Designing an antibody against a Tsi6 domain-containing protein

The starting design is an antibody Fv set against a largely helical patch of a Tsi6 domain-containing protein from Bacteroidota. All structures and binding outcomes here are computational estimates, and none has been measured.

Target: MTNTENLRNACEAASQVFAKINKGRYIDLQSKLEYCIGSYDHDKNPVGLYEFGEVAVMELKAFKEQNPRKVNKKIIEDLEKSLKS

Starting design: VH: QVQLVQSGAEVKKPGASVKVSCRASGYIVFRARISWVRQAPGQGLEWMGWIMPGAGKIDYSQKLQGRVTMTTDTSTNTVYMELRTLQSDDTAVYYCARMPKWDVVIETPAQKSVWGQGTTVTVSS VL: DVVMTQSPLSLPVTLGQPASISCRSSQSLLDPFGDISLNWFQQGPGQSPRRLIYKASNRASGVPDRFSGSGSGTDFTLKISRVEAEDVGVYYCMQKAHSPYTFGGGTKVEIK

Structure prediction before any mutation:
């Protein structure tokens, strides 16, 4: 059973990282995550969180590889865990 | 990297059912939105529906009118499509595909469209 | 259901020459983000489809830059600036803005 509230919170943490980057494709991704967080908060439908959460994991890992101090490892770990359950 | 490998060809009689498997490798199917698309001989592509196992959500094409069931087995990283009450016009190649609903500005590996090799289902008396 | 109308149905092209394929939708393809949910796929002989274009004009990863998409509202175009032998096959537009997702009837591109 997936804990979608944990997924929502992990997506919010990812969104905050992308907001700090604040450039290029991360602006687009951050905006889509925020939309999906708001949608989930309204009707508890997590489909957008799952789809953009997968994108967020890949983007956070790639960004952290080049910027290791700018992404807390726990943010990636929490998001991955939420997507698996 | 990501591959979708489908079960082999099937020959069925009218009124029977078929269950086609789609095993993912290089990706966890639980996280994905997997569509099923079919193509009758010499015809175009027809979307049948999608399943998103992690979200517990499914959308079926109304044309199939409750004849289709999509399921997942997370232990084998496999999704299934079962089509019941087969008719001769269900003869087609059936594809599974990772097909995100929404896109980002730059396609990431998680957003890349990936298709299975197709499964030929022949319905004949 | 959203009807996707492609033209032409058959498009014989000389190697090295441009090709243009039209797709019209029966209703708007805008999604909640303001993106156009219009895709183009290519299916080579005996092959599974592959995505060429998403969001009407974005090339998918690994797609050569001779492919381009354009359009807005309900009218869309796929262009190949200089057709190569590997471009043969059937091209489909597809919308995923509305359930059910629907494809155009296809355009068969072949070298003459």
């Amino acid at each position: 059973m997936t804990n979608t509230e944990n997924l929502r919170n992990a997506c919010e943490a990812a969104s905050q990282v992308f907001a700090k980057i604040n450039k290029g494709r991360y602006i687009d991704l951050q905006s889509k995550l925020e939309y999906c967080i708001g949608s989930y908060d309204h009707d508890k439908n997590p489909v957008g969180l799952y789809e953009f959460g997968e994108v967020a994991v890949m983007e956070l890992k790639a960004f952290k590889e080049q910027n290791p101090r700018k992404v807390n490892k726990k943010i990636i770990e929490d998001l991955e865990k939420s997507l698996k359950s | 990297q990501v591959q979708l490998v489908q079960s082999g060809a099937e020959v069925k009689k009218p009124g029977a059912s078929v269950k086609v498997s789609c095993r993912a490798s290089g990706y966890i199917v639980f996280r994905a939105r997997i569509s099923w698309v079919r193509q009758a001989p010499g015809q175009g592509l027809e979307w049948m529906g999608w399943i998103m196992p992690g979200a517990g959500k499914i959308d079926y094409s109304q044309k199939l009118q409750g004849r289709v069931t999509m399921t997942t087995d997370t232990s084998t990283n496999t999704v299934y499509m079962e089509l019941r009450t087969l008719q001769s016009d269900d003869t087609a190649v059936y594809y599974c595909a990772r097909m995100p609903k929404w896109d980002v500005v730059i396609e990431t590996p998680a957003q890349k469209s990936v298709w299975g090799q197709g499964t030929t289902v022949t319905v004949s008396s | 259901d959203v009807v996707m109308t492609q033209s032409p149905l058959s498009l014989p092209v000389t190697l090295g020459q441009p090709a243009s394929i039209s797709c019209r939708s029966s209703q708007s393809l805008l999604d909640p983000f303001g993106d156009i949910s219009l895709n183009w796929f290519q299916q080579g002989p005996g092959q599974s489809p592959r995505r060429l274009i998403y969001k009407a004009s974005n090339r998918a990863s690994g797609v050569p830059d001779r492919f381009s998409g354009s359009g807005s509202g309900t009218d869309f175009t796929l262009k190949i600036s200089r057709v190569e032998a590997e471009d043969v096959g059937v091209y489909y537009c597809m919308q995923k803005a509305h359930s059910p997702y629907t494809f155009g009837g296809g355009t068969k591109v072949e070298i003459k």

Numbering is sequential along each chain. Antibody residues carry the prefix VH or VL, and unprefixed residues belong to the target.

CDR-H3 stretches across the patch, from D28 and K32 to F52, V55 and M58. CDR-H2 rests on V47 and Y50, while CDR-H1 reaches K84 and S85 and forms salt bridges with E51 and E54. From the light chain, CDR-L1 meets K32, Y35 and F52. Each variant is built on the best design so far and compared with it.

1. What follows from VH P100R+Q111L in CDR-H3, where the proline grazes E51 and the glutamine rests on V55? Prediction: the variant ranks better and is carried forward. VH R100 forms a salt bridge with E54, and VH L111 packs against V55 and M58. A positive charge beside an acid and a leucine on nonpolar side chains both make chemical sense, though their shares cannot be separated here.

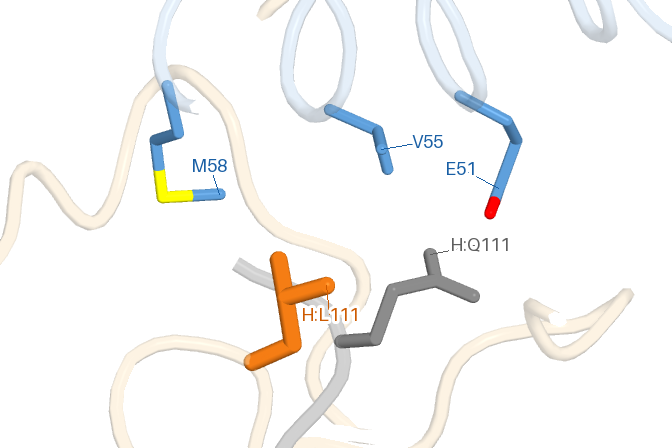
VH Q111L near target E51, V55 and M58, with the old side chain gray, the new one orange and target residues blue. Dashes in these pictures mark polar contacts in a single prediction; the text follows the consensus of the predictions, so the two can differ.

2. VH R31 in CDR-H1 now lies against E54 and pairs with E80, while VH A110 in CDR-H3 only brushes M58. How does VH R31K+A110K fare? Prediction: it ranks far worse. VH K31 lies against L83 and K84 without a salt bridge, and VH K110 still hardly reaches M58. Neither lysine finds an acidic partner, and either could be responsible.

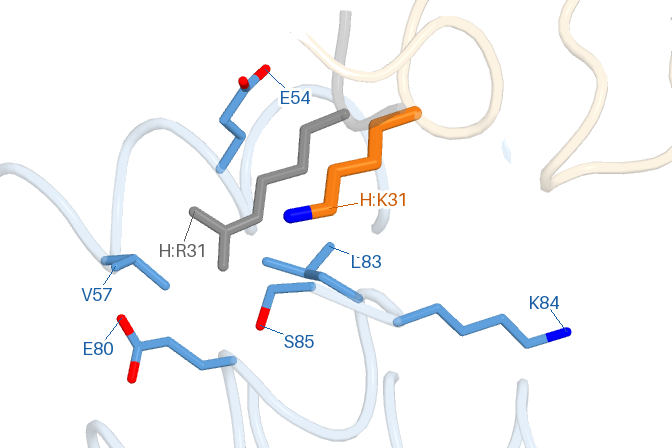
VH R31K with target E54, V57, E80, L83, K84 and S85.

3. VH W102 in CDR-H3 packs against E51 and F52. Can tyrosine stand in, as VH W102Y? Prediction: the replacement ranks worse. The tyrosine keeps the F52 contact and hydrogen-bonds to E51 through its backbone, but its smaller, more polar ring probably covers this surface less well.

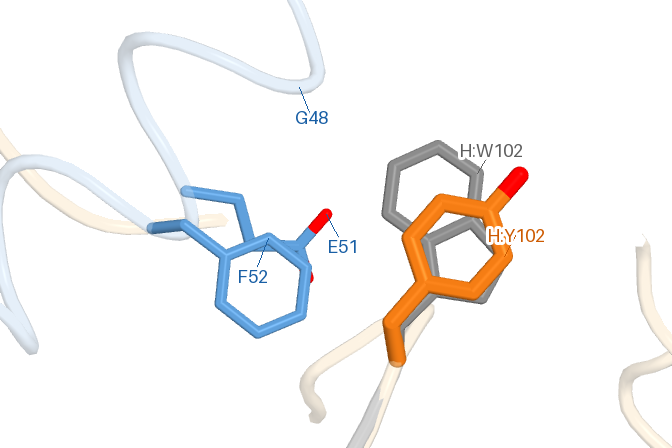
VH W102Y beside target G48, E51 and F52.

4. VH R33 in CDR-H1 forms a salt bridge with E51. What does VH R33V do? Prediction: it ranks better and becomes the best design so far. The valine only skims V47 and E51, but VH F30 gains contact with Y50 and S85, and VH R31 pairs with E54. A compact side chain may let the loop settle more favorably, outweighing the lost salt bridge.

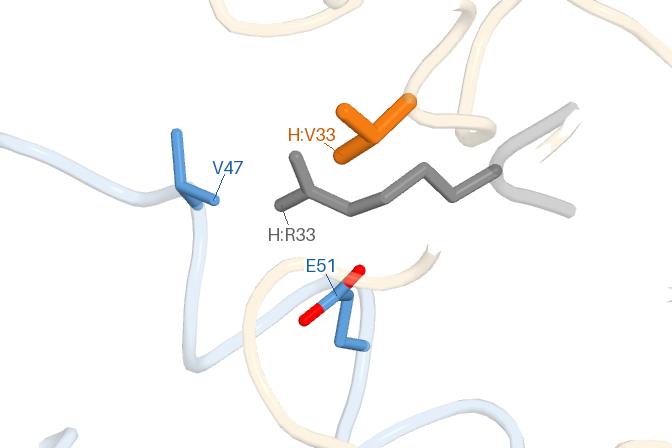
VH R33V beside target V47 and E51.

5. VH F30 in CDR-H1 touches Y50, K84 and S85. VH R100 packs on E51, hydrogen-bonds to its backbone and pairs with E54. What comes of VH F30W+R100Y? Prediction: a far worse ranking. The tryptophan makes no lasting contact. The tyrosine touches E51 and hydrogen-bonds to E54 but offers no charge, and the salt bridge from VH R98 to E54 also disappears. Both replacements may contribute.

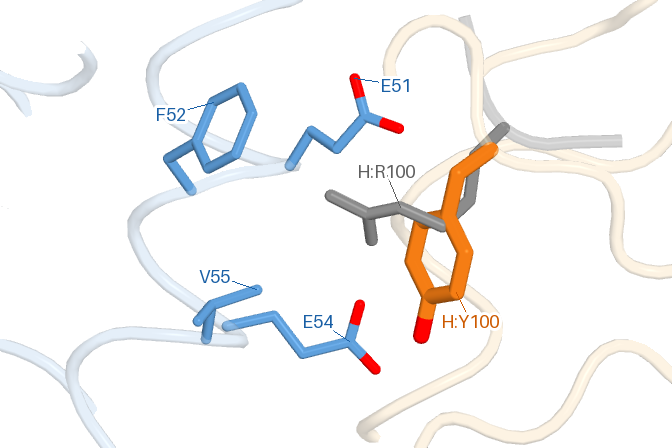
VH R100Y with target E51, F52, E54 and V55.

6. VH G54 in CDR-H2 grazes Y50, VH W102 packs on F52 and bonds to E51 through its own backbone, and VL P32 in CDR-L1 rests on Y35. Where does VH G54W+W102V with VL P32A rank? Prediction: far worse, and the complex cannot be modelled reliably. Adding bulk at a glycine while trimming contacts elsewhere could spoil the fit, but there are no dependable contacts to show the cause.

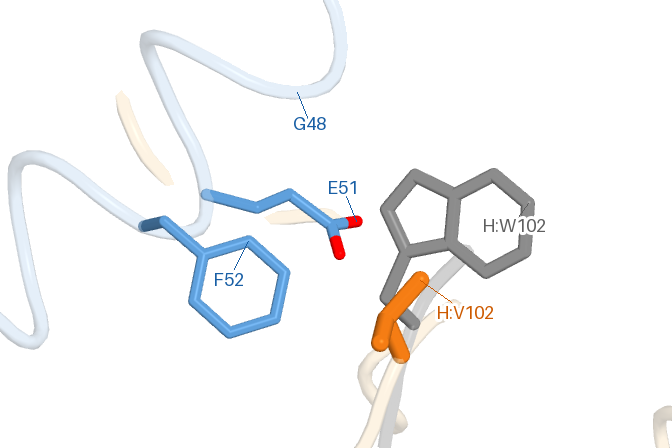
VH W102V with target G48, E51 and F52.

7. VH V104 in CDR-H3 lightly touches F52 and V55. What happens with VH V104S? Prediction: this variant ranks far worse. The serine packs on F52, yet VH R98 loses its salt bridge with E54, and VH R100 loses its packing and hydrogen bond to E51. The valine may help shape the loop so that these arginines sit well.

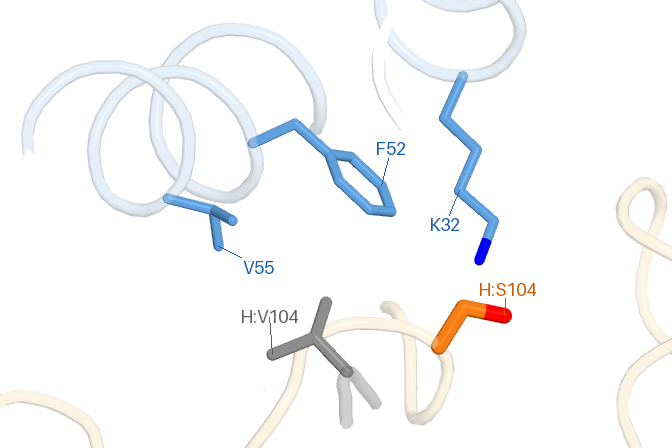
VH V104S near target K32, F52 and V55.

8. In CDR-H2, VH G54 grazes Y50 and VH A55 rests on P46 and Y50, while VH V104 skims F52 and V55. What about VH G54L+A55I+V104D? Prediction: the combination ranks far worse. The leucine meets P46 and Y50, and the isoleucine N45 and P46, but VH F30 and VH M52 lose Y50. The aspartate touches F52 and pairs with K32, yet sits near the like-charged D28. Extra bulk, repulsion or both may outweigh the new contacts.

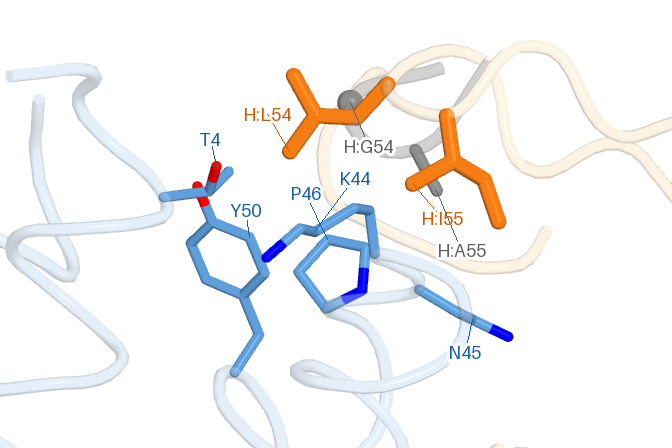
VH A55I and VH G54L with target T4, K44, N45, P46 and Y50, the old binder overlaid on the new pose.

9. How does VH F30L perform, with leucine replacing the ring that touches Y50, K84 and S85? Prediction: it ranks far worse. The leucine has no persistent target contact, and VH R31 trades its E54 salt bridge for hydrogen bonds to the backbone of L83 and K84. Since tryptophan also loses contact here, phenylalanine's particular shape seems to matter beyond being hydrophobic.

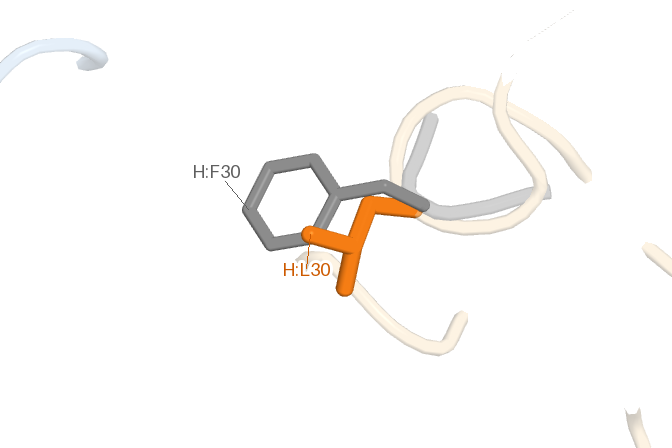
VH F30L, the old binder overlaid on the new pose, with no target residue near enough to draw.

10. VH F30 lies on Y50, K84 and S85, VH R100 engages E51 and E54, and VH V104 brushes F52 and V55. What does VH F30W+R100M+V104N bring? Prediction: a far worse ranking. The tryptophan again fails to hold a contact, the methionine retains only packing on E51, and the asparagine stays as peripheral as the valine. Lost packing and lost charge pairing are both plausible causes.

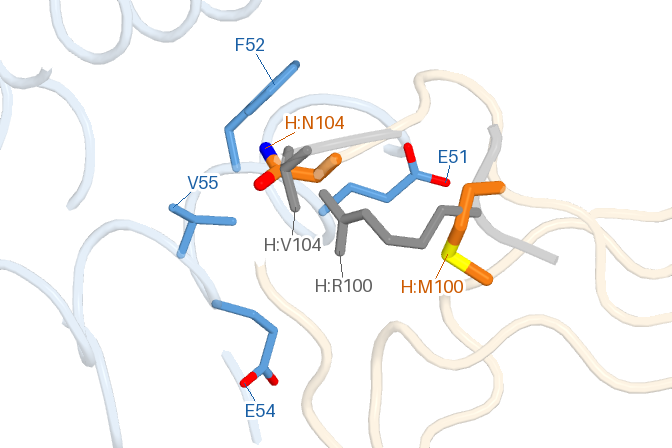
VH R100M and VH V104N with target E51, F52, E54 and V55.

11. And VH R100L alone, replacing the arginine that bonds to the E51 backbone and pairs with E54? Prediction: it ranks far worse. Leucine still packs on E51 but can make neither polar interaction, and VH F30, VH R31 and VH M52 all lose Y50. This suggests that the arginine's charged tip matters in its own right.

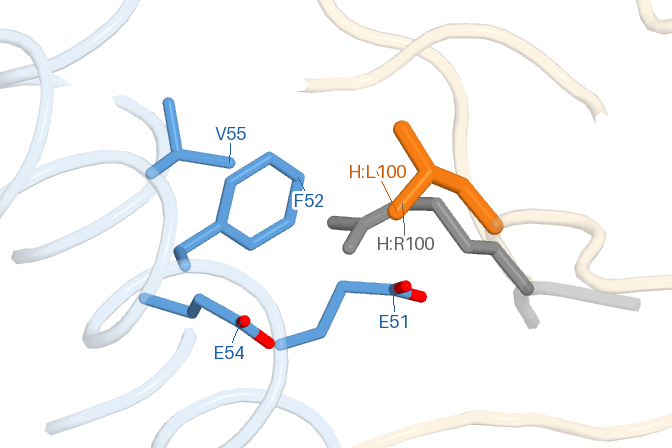
VH R100L with target E51, F52, E54 and V55.

12. VH M52 in CDR-H2 packs against V47 and Y50. What is the effect of VH M52F? Prediction: the variant ranks worse. The ring touches the same residues, but VH F30 loses Y50 and S85, and VH R31 leaves E54 for the backbone of L83, K84 and S85. Flexible methionine may leave neighboring CDR-H1 better placed.

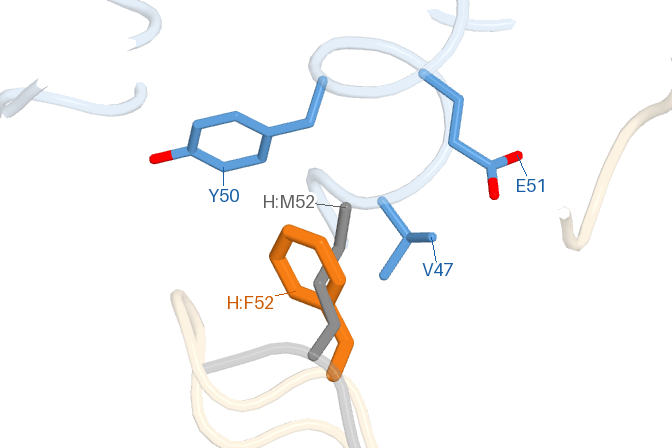
VH M52F beside target V47, Y50 and E51.

13. In CDR-H1, VH V29 has no regular target contact, while VH R31 touches Y50 and L83 and pairs with E54. VH I106 in CDR-H3 just reaches V55 and E59. How does VH V29F+R31P+I106Y compare? Prediction: it ranks better and is kept. The proline packs on Y50 and E54, and neither new aromatic residue holds a target contact. Proline may steady the loop, but the contacts alone do not explain the gain, and no replacement is tested separately.

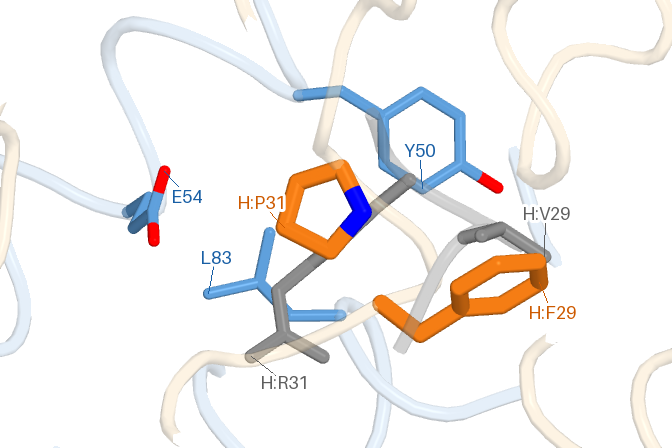
VH R31P and VH V29F with target Y50, E54 and L83.

14. VH F30 now rests on K84 and S85, VH M52 on V47, Y50 and E51, and VH R100 still engages E51 and E54. What results from VH F30Q+M52I+R100K? Prediction: the ranking is far worse. The glutamine keeps only K84, the isoleucine exchanges E51 for P46, and VH G54 loses its backbone hydrogen bond to Y50. The lysine packs on E51 without arginine's hydrogen bond or salt bridge. Positive charge alone may be insufficient, although the blame cannot be divided.

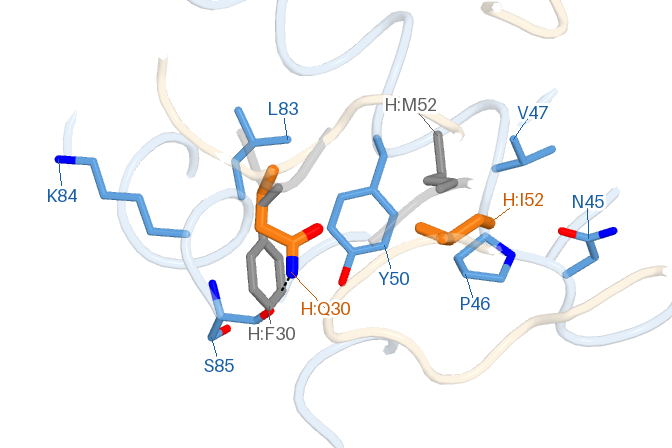
VH M52I and VH F30Q with target N45, P46, V47, Y50, L83, K84 and S85.

15. VL D35 in CDR-L1 forms a salt bridge with K32. Where does VL D35Q land? Prediction: it ranks worse. Glutamine hydrogen-bonds to K32, and across the interface VH F30 loses K84 and S85. A neutral amide probably suits the lysine less than an acid does, especially with positively charged VL K55 nearby.

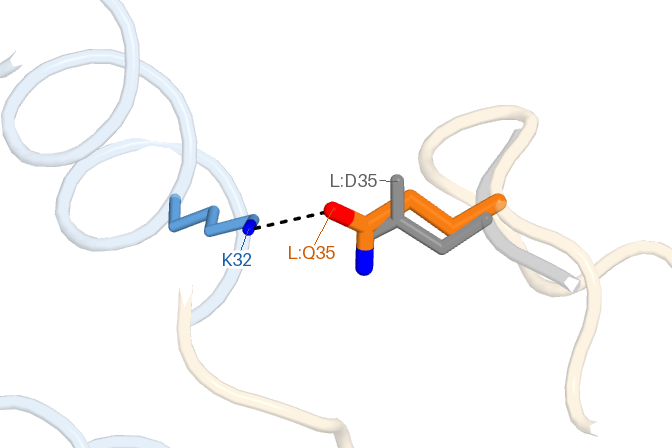
VL D35Q beside target K32.

The overall best is variant 13, which carries VH V29F+R31P+R33V+P100R+I106Y+Q111L and an unchanged VL. It ranks far better than the starting design, and its interface is modelled with confidence.

Final design: VH: QVQLVQSGAEVKKPGASVKVSCRASGYIFFPAVISWVRQAPGQGLEWMGWIMPGAGKIDYSQKLQGRVTMTTDTSTNTVYMELRTLQSDDTAVYYCARMRKWDVVYETPALKSVWGQGTTVTVSS VL: DVVMTQSPLSLPVTLGQPASISCRSSQSLLDPFGDISLNWFQQGPGQSPRRLIYKASNRASGVPDRFSGSGSGTDFTLKISRVEAEDVGVYYCMQKAHSPYTFGGGTKVEIK

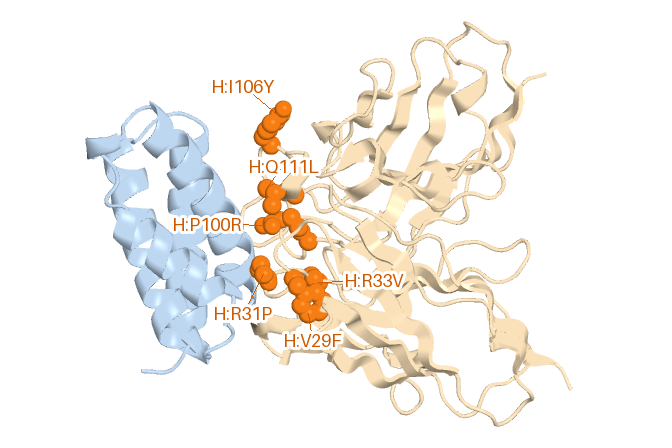
The whole final complex, with the target pale blue, the binder pale orange and side chains that differ from the start as orange spheres.

For this target, the predictions favor arginine at VH 100 facing E51 and E54, alongside VH R98, and an acid at VL 35 facing K32. Around these charges they favor well-fitted hydrophobic side chains: phenylalanine at VH 30 by K84 and S85, methionine at VH 52 on V47 and Y50, and tryptophan at VH 102 on F52. Valine is preferred at VH 104 despite its light contact, and at VH 33 even over a salt-bridging arginine. Proline at VH 31 and leucine at VH 111, near M58, have support only as parts of combinations.

The predictions argue against removing the charges at VH 100 and VL 35, making VH 104 polar, or assuming that a similar side chain will serve at VH 30, 52 or 102. Bulk at VH 54 and 55 and lysine at VH 31 and 110 also look unpromising, though these are tried only alongside other replacements.